User: The target is a DUF427 domain-containing protein: MTKPDPNHPITVAPATTRWRAVFGGHVIADSADALVLNEKAYPPVIYFPREDVEMVFLSRTDRRTHCPHKGDAAYYTIARDGRIAENAVWTYETPYDHVAPIAGRLAFYPDQVELHAVDDAAVNPHHRETDVDAIVQHTDAGDGRSQREHWPANVETPGLDGGGR

The starting binder is a nanobody: QVQLVESGGGLVQAGGSLRLSCAASGSIGGIYFLGWYRQAPGKERELVAAILAGGGLRYYADSVKGRFTISRDNAKNTVYLQMNSLKPEDTAVYYCAAPDPPFDEHYWGQGTQVTVSS

Modelled complex:
């Protein structure tokens, strides 16, 4: 088991919005209980609980990878309505202790699966600023604008139009 | 294996512009994001800009926000970094990278020198 590396920070926190994963026009995951993993300066990764994923459309594959900081990943292929996305889903079934909350949760490659943040105030009302908190590393922009530009079409909150300038 | 092909560096006067490009290919499962890092002599490598592979979501370092724009080719995992209003402190080797979150593996280009003269 690898100890935490102070030069490779990883944090895991509850998502502050509902998240959906859409494959070929079909919702394959929909959760108010997703986790957001932040690792170094990388974009955040959304980890869905298995109970919120349509597992019937996912098939375990032989692909395996190893992360020195998170552990061994296993992969799934999505197949639905004649569409196939090979190895488009990963999971850490026995991650290292410092990232234990992601154990058994599923993450999706965003070039294969559309990911949408949906602002749903049903569970976490304190999150009104948190779509901002999770992705806003640059809120002090010189132009005074910032937060609505951070969630593009493939990762949306209500009202964002792709944030592209 | 991810392959990265980059171009576009050079020498430019302060206030000028350059455009860097990077194409990524060959991933199994997908590519999570593409980004540009830079390293000035004697300094740590820092993230400059990144774009999520599915499109849209963009990240910028505070020092370049408003001056640099990252964008992607609609067809494939190719990204561009438009660098405007360049300053001497932007002088660095710029690297394209495609980190893959399922494992701690960074794919890096060879780097391209950007030199901004005052």
């Amino acid at each position: 088991m690898t100890k935490p590396d102070p030069n490779h920070p990883i944090t895991v926190a509850p998502a502050t919005t509902r998240w959906r994963a859409v494959f070929g026009g079909h919702v394959i995951a929909d959760s108010a209980d997703a986790l957001v993993l932040n690792e170094k300066a990388y974009p955040p990764v959304i980890y869905f609980p298995r109970e919120d994923v349509e597992m019937v459309f996912l098939s375990r594959t032989d692909r395996r990878t190893h992360c020195p900081h998170k552990g061994d990943a296993a992969y799934y292929t999505i197949a639905r309505d004649g569409r196939i996305a090979e190895n488009a889903v990963w999971t850490y079934e026995t991650p290292y202790d410092h990232v234990a909350p992601i154990a058994g949760r599923l993450a999706f490659y965003p070039d294969q699966v559309e990911l949408h943040a949906v602002d749903d105030a049903a569970v976490n009302p304190h999150h009104r600023e948190t779509d901002v908190d999770a992705i806003v590393q640059h809120t002090d922009a010189g132009d005074g604008r910032s937060q609505r530009e951070h969630w593009p079409a493939n990762v949306e909150t209500p009202g964002l139009d792709g944030g592209g300038r | 294996q991810v392959q990265l092909v980059e171009s576009g560096g050079g020498l430019v006067q302060a206030g000028g512009s350059l455009r860097l490009s990077c194409a990524a290919s060959g991933s199994i499962g997908g590519i999570y994001f593409l980004g540009w890092y830079r390293q000035a002599p004697g300094k740590e490598r820092e993230l400059v800009a990144a774009i999520l592979a599915g499109g849209g979501l963009r990240y910028y370092a505070d020092s370049v926000k408003g001056r640099f724009t990252i964008s992607r080719d609609n067809a494939k995992n190719t990204v561009y970094l438009q660098m405007n209003s360049l300053k001497p402190e932007d002088t660095a080797v710029y690297y394209c990278a495609a980190p893959d979150p399922p494992f701690d593996e960074h794919y890096w280009g060879q780097g391209t020198q950007v030199t901004v003269s005052s």

Where is the site?

Reply: It spans target strands carrying Glu39, Val45, Thr65, Cys67, Lys70, Tyr75 and Trp90, and loops that include Tyr42 through Pro44 and Tyr109 through Asp111. The starting nanobody has no reliable placement on the target. Every structure and outcome here is a computed prediction, not a laboratory measurement.

User: What does binder Phe103 to Ser do?

Reply: Phe103 sits in CDR3, with no contacts that can be trusted. The Ser design is far superior by the score and becomes the baseline, the design that later mutations build on. Ser103 rests against target Thr65. A small side chain probably lets the loop settle where a bulky ring cannot.

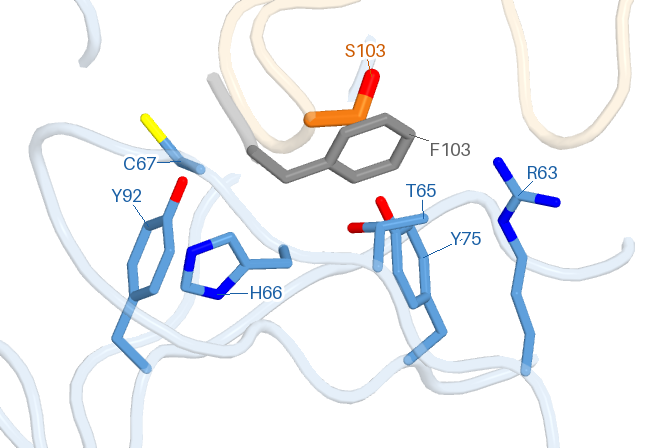
Binder Phe103 to Ser, with the old side chain gray, the new one orange, and target residues including Thr65, His66 and Tyr75 blue. Here and below, any dashes link polar atoms that lie close in one sampled model; the text follows the consensus of the predictions, so the two can differ.

User: And Tyr32 to Ser, in CDR1?

Reply: Tyr32 touches target Pro43, Val45, Trp90, Tyr109 and Pro110, and hydrogen bonds to the Pro44 backbone. By the score, this design is far inferior, so Tyr stays. Ser keeps only the Pro110 contact, and the binder shifts. It seems too short to fill this largely hydrophobic patch.

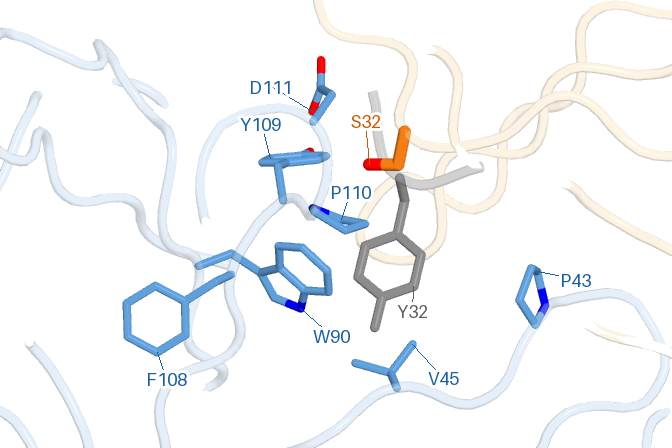
Binder Tyr32 to Ser, with target Val45, Trp90 and Pro110.

User: What about Ser103 to Ile?

Reply: Ser103 lies against target Thr65. Ile proves far inferior and is dropped. It still meets Thr65, but the binder moves, and its Tyr32 loses the hydrogen bond to target Pro44. As with Phe, bulk is the likely problem.

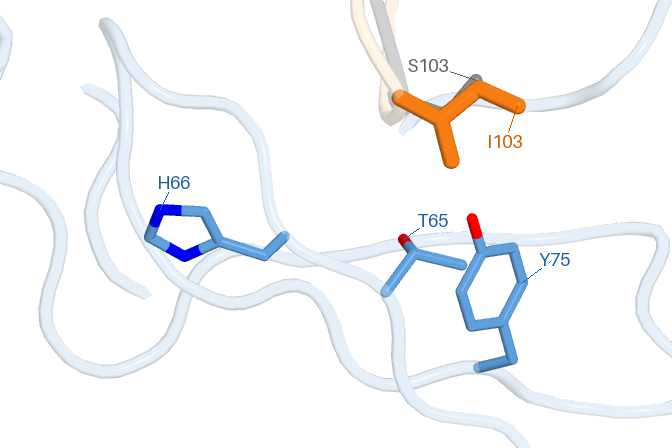
Binder Ser103 to Ile, beside target Thr65, His66 and Tyr75.

User: How does Pro102 to Ala fare?

Reply: This CDR3 proline nestles against target Tyr75, Trp90 and Tyr109, and its backbone hydrogen bonds to Tyr92. The design is inferior by the score, so Pro remains. In a shifted pose, Ala retains Trp90 and the hydrogen bond but loses Tyr75 and Tyr109. The proline ring may both fit the aromatic cluster and stiffen the loop.

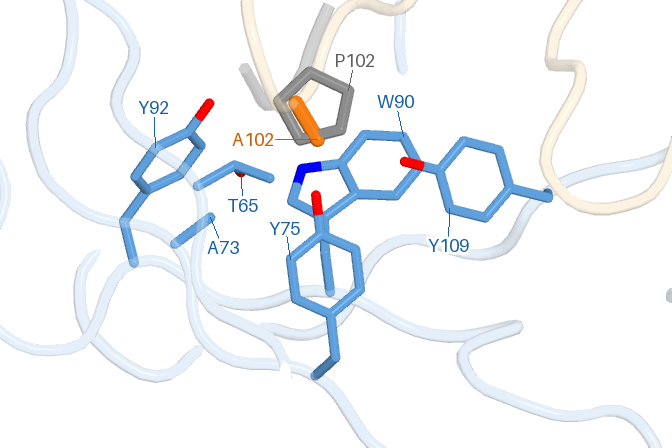
Binder Pro102 to Ala, among target Tyr75, Trp90, Tyr92 and Tyr109.

User: What happens with Arg58 to Thr?

Reply: Arg58, in CDR2, has no consistent contact with the target. The Thr design is superior by the score and becomes the baseline. Thr makes no lasting contact either, so the contacts do not explain the gain.

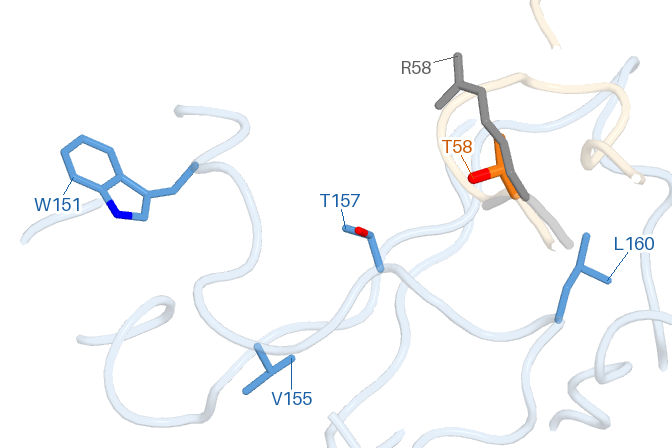
Binder Arg58 to Thr, with target Trp151, Val155 and Thr157.

User: And Asp104 to Ile?

Reply: In CDR3, Asp104 hydrogen bonds to target Tyr42 and touches Cys67 and Pro68, while lying near the similarly charged Glu39. The mutation is far inferior, and Asp is kept. Ile holds Cys67 and Pro68 and adds target His8, but cannot make the hydrogen bond. That polar interaction may matter more than relieving the charge repulsion.

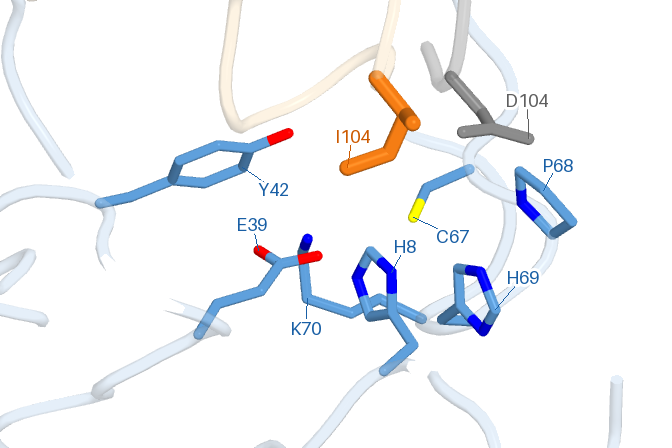
Binder Asp104 to Ile, with target His8, Glu39, Tyr42 and Pro68.

User: What about Tyr32 to Asn together with Ala53 to Val?

Reply: Tyr32 covers the patch around target Val45 and Trp90, while Ala53, in CDR2, touches target Asp111. The pair is far inferior by the score, and neither is kept. The binder can no longer be placed with confidence. Losing the aromatic ring is a plausible cause, given the Ser32 result, but Val53 could contribute too.

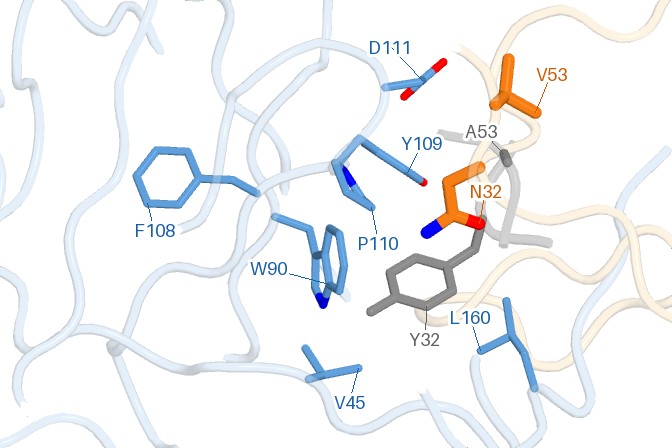
Binder Tyr32 to Asn and Ala53 to Val, with target Val45, Trp90 and Asp111.

User: How about Ser103 to Arg?

Reply: The serine's partner is still target Thr65. Arg comes out far inferior, leaving the baseline unchanged. It touches Thr65 but brings positive charge near target Arg63, and the pose shifts. Repulsion may add to the cost, though size better accounts for Phe, Ile and Arg all trailing Ser.

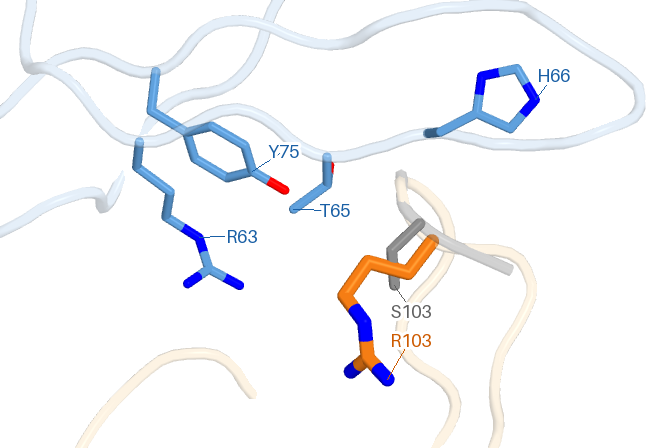
Binder Ser103 to Arg, near target Arg63 and Thr65.

User: What do Leu52 to Tyr and Asp100 to Ser do together?

Reply: Leu52, in CDR2, leans on target Pro43 and Pro110. Asp100, in CDR3, touches and hydrogen bonds to target Tyr109. This design is far inferior by the score, so both mutations are discarded. No dependable pose emerges. Crowding at the prolines or a lost hydrogen bond could be responsible, and the pair does not separate them.

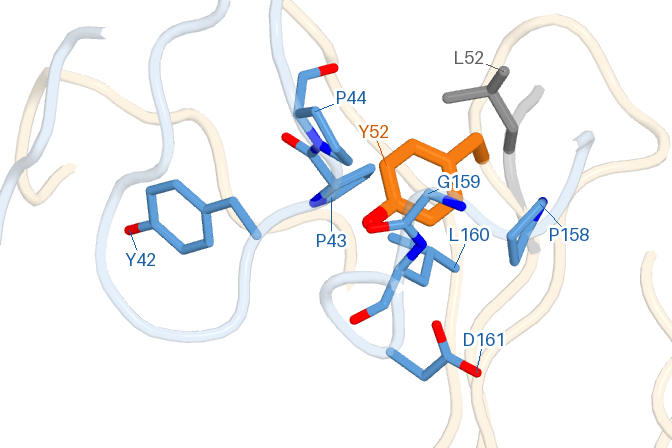
Binder Leu52 to Tyr, overlaid on the earlier pose, with target Tyr42, Pro43 and Pro44.

User: And Pro102 to Val?

Reply: Pro102 sits among target Tyr75, Trp90 and Tyr109. Val is inferior to the baseline and is not adopted. It preserves Trp90, Tyr109 and the backbone hydrogen bond to target Tyr92. Both Val and Ala lose Tyr75, suggesting that proline's shape matters beyond its hydrophobicity.

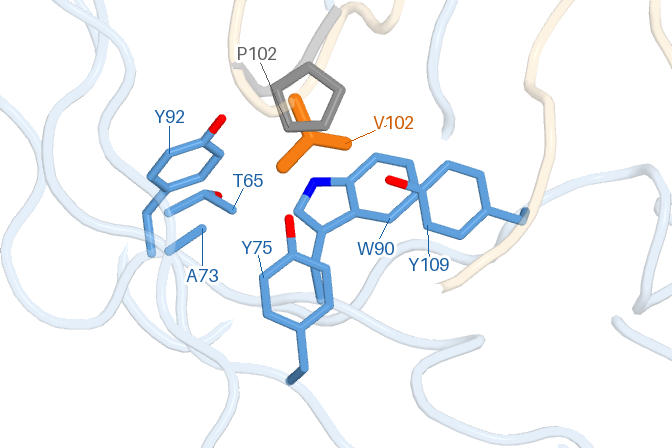
Binder Pro102 to Val, with the old binder overlaid on the new pose near target Tyr75, Trp90 and Tyr109.

User: What comes of Asp100 to Arg?

Reply: Asp100 supplies a hydrogen bond to target Tyr109. By the score, the charge reversal is far inferior, so Asp stays. Arg finds no stable partner, the pose moves, and binder Tyr32 loses its contacts with target Pro43 and Pro44. A short hydrogen bond acceptor probably suits this spot better than a long cation.

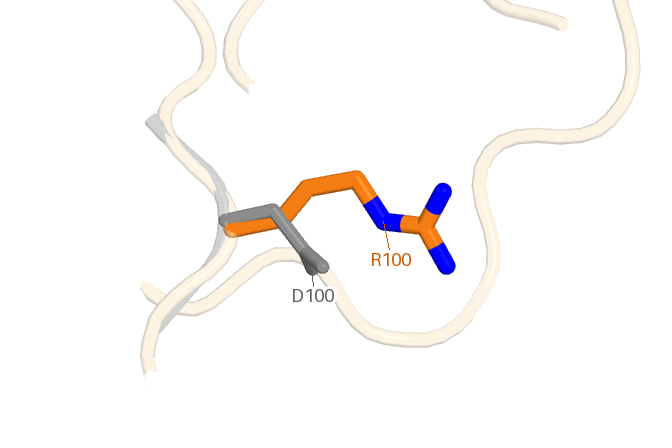
Binder Asp100 to Arg, with the old binder overlaid on the new pose and no target residue close enough to draw.

User: What about Ile51 to Phe?

Reply: Ile51, in CDR2, makes no persistent target contact. The Phe design is far inferior and is set aside. Phe does not engage the target either, but the binder shifts, separating its Phe33 from target Tyr42 and its Ala53 from target Asp111. The larger ring may disturb the nanobody's own packing.

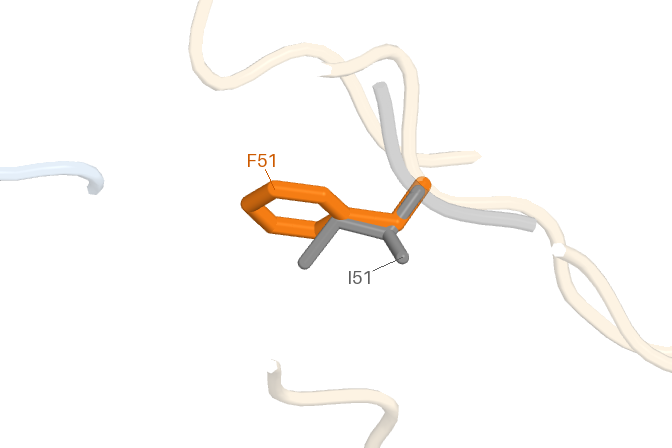
Binder Ile51 to Phe, with the old binder overlaid on the new pose and no target residue within drawing range.

User: And Pro101 to Ile?

Reply: This CDR3 proline touches target Val45, and its backbone hydrogen bonds to target Lys70. The design is about level by the score, and the baseline keeps Pro. Ile preserves that bond and meets target Tyr42 and Trp90 instead, while binder Asp100 loses its packing against target Tyr109. The gains and losses appear to cancel.

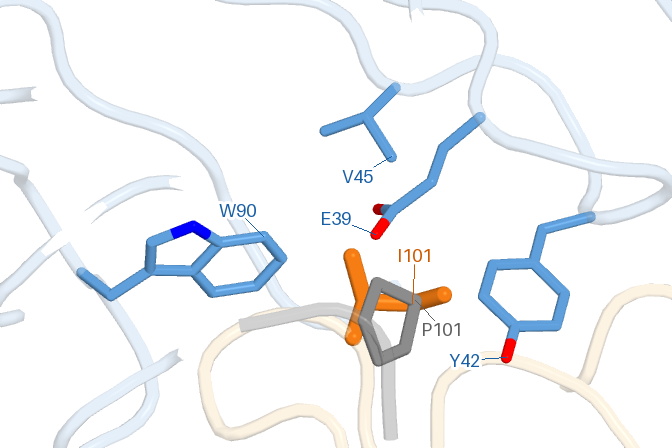
Binder Pro101 to Ile, with the old binder overlaid on the new pose near target Tyr42, Val45 and Trp90.

User: How do Leu57 to Ser and Pro99 to Tyr fare together?

Reply: Leu57, in CDR2, has no regular target partner, while Pro99, in CDR3, touches target Tyr42. The pair is superior by the score, and both enter the baseline. Ser57 grazes target Thr157 and Gly159, and Tyr99 lies against target Tyr42.

The pose shifts, bringing binder Leu47 onto target Tyr42, and binder Ala50 and Tyr59 onto target Pro43. Some CDR1 contacts go, including that of Tyr32 with target Pro43. Fuller coverage of this target loop may explain the gain, but neither mutation can be credited alone.

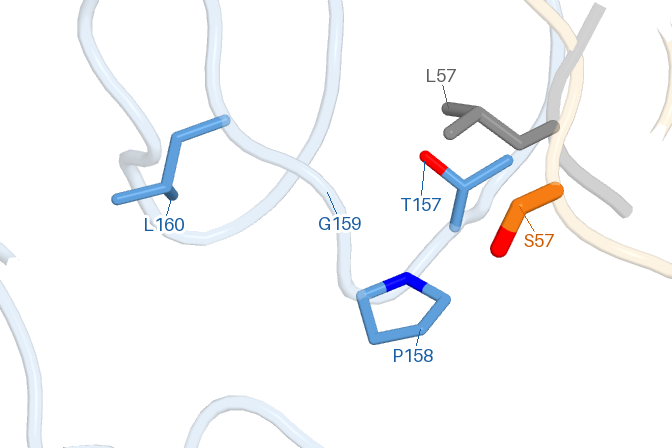
Binder Leu57 to Ser, near target Thr157 and Gly159.

User: What does Ser57 to Phe do?

Reply: Ser57 only brushes target Thr157 and Gly159. Phe is far inferior by the score, so Ser is retained. The ring reaches target Pro43 and Pro44, but binder Leu47 loses target Tyr42 and binder Leu52 loses target Pro43. It seems to displace more useful packing than it supplies.

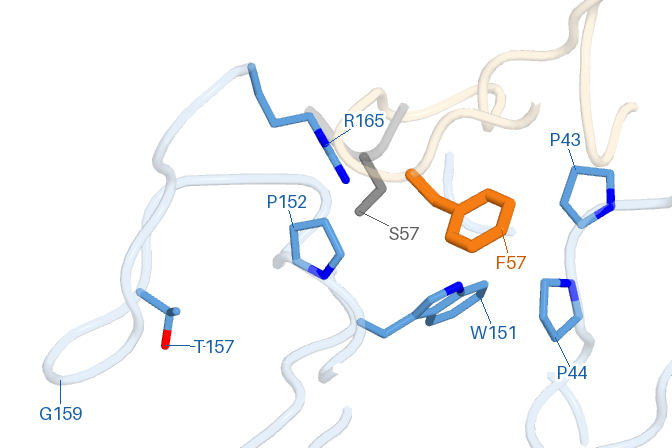
Binder Ser57 to Phe, with target Pro43, Pro44, Thr157 and Gly159.

User: And Ile31 to Phe?

Reply: Ile31, in CDR1, skims target Tyr109, Pro110 and Asp111. The score is essentially unchanged, and Ile stays. Phe makes the same faint contacts, suggesting that this side chain contributes little.

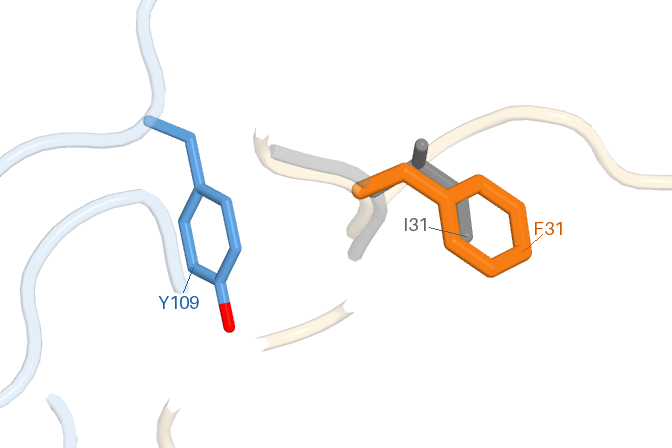
Binder Ile31 to Phe, beside target Tyr109.

User: Which design is best overall?

Reply: It combines Phe103 to Ser, Arg58 to Thr, Leu57 to Ser and Pro99 to Tyr. It is far superior to the start by the score, with a confidently predicted interface. Its sequence is: QVQLVESGGGLVQAGGSLRLSCAASGSIGGIYFLGWYRQAPGKERELVAAILAGGGSTYYADSVKGRFTISRDNAKNTVYLQMNSLKPEDTAVYYCAAYDPPSDEHYWGQGTQVTVSS

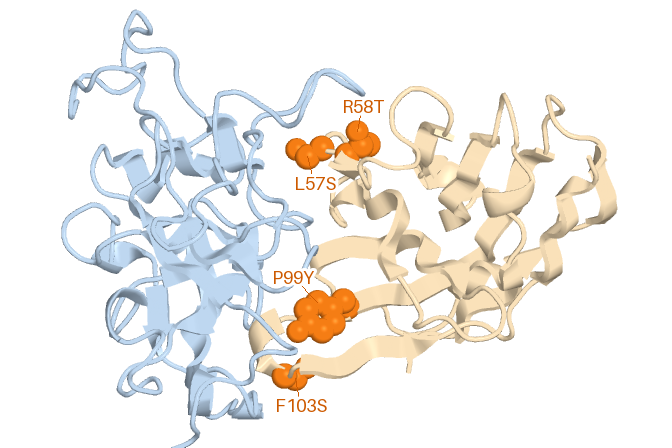
The final complex, with the target pale blue, the binder pale orange, and side chains that differ from the start as orange spheres.

User: What does this target want from a binder?

Reply: The predictions favor aromatic and hydrophobic cover for the target's Tyr42 through Pro44 loop, supplied by binder Phe33, Leu47, Ala50, Leu52, Tyr59 and Tyr99. They also favor binder Tyr32, which spans target Val45, Trp90 and Pro110 and hydrogen bonds to the Pro44 backbone.

In CDR3, they favor Asp100 for its hydrogen bond to target Tyr109, a rigid Pro102 against target Tyr75 and Trp90, and a small Ser103 beside target Thr65. Binder Asp104 is preferred to Ile beside target Cys67 and Pro68, although its hydrogen bond to Tyr42 is absent from the final interface. Binder position 101 accepts Pro or Ile, both keeping the backbone bond to target Lys70.

On the binder, the predictions argue against bulk at 103, Phe at 51 or 57, a small polar residue at 32, and Arg at 100. A new contact appears to be worth little if it dislodges the packing around it.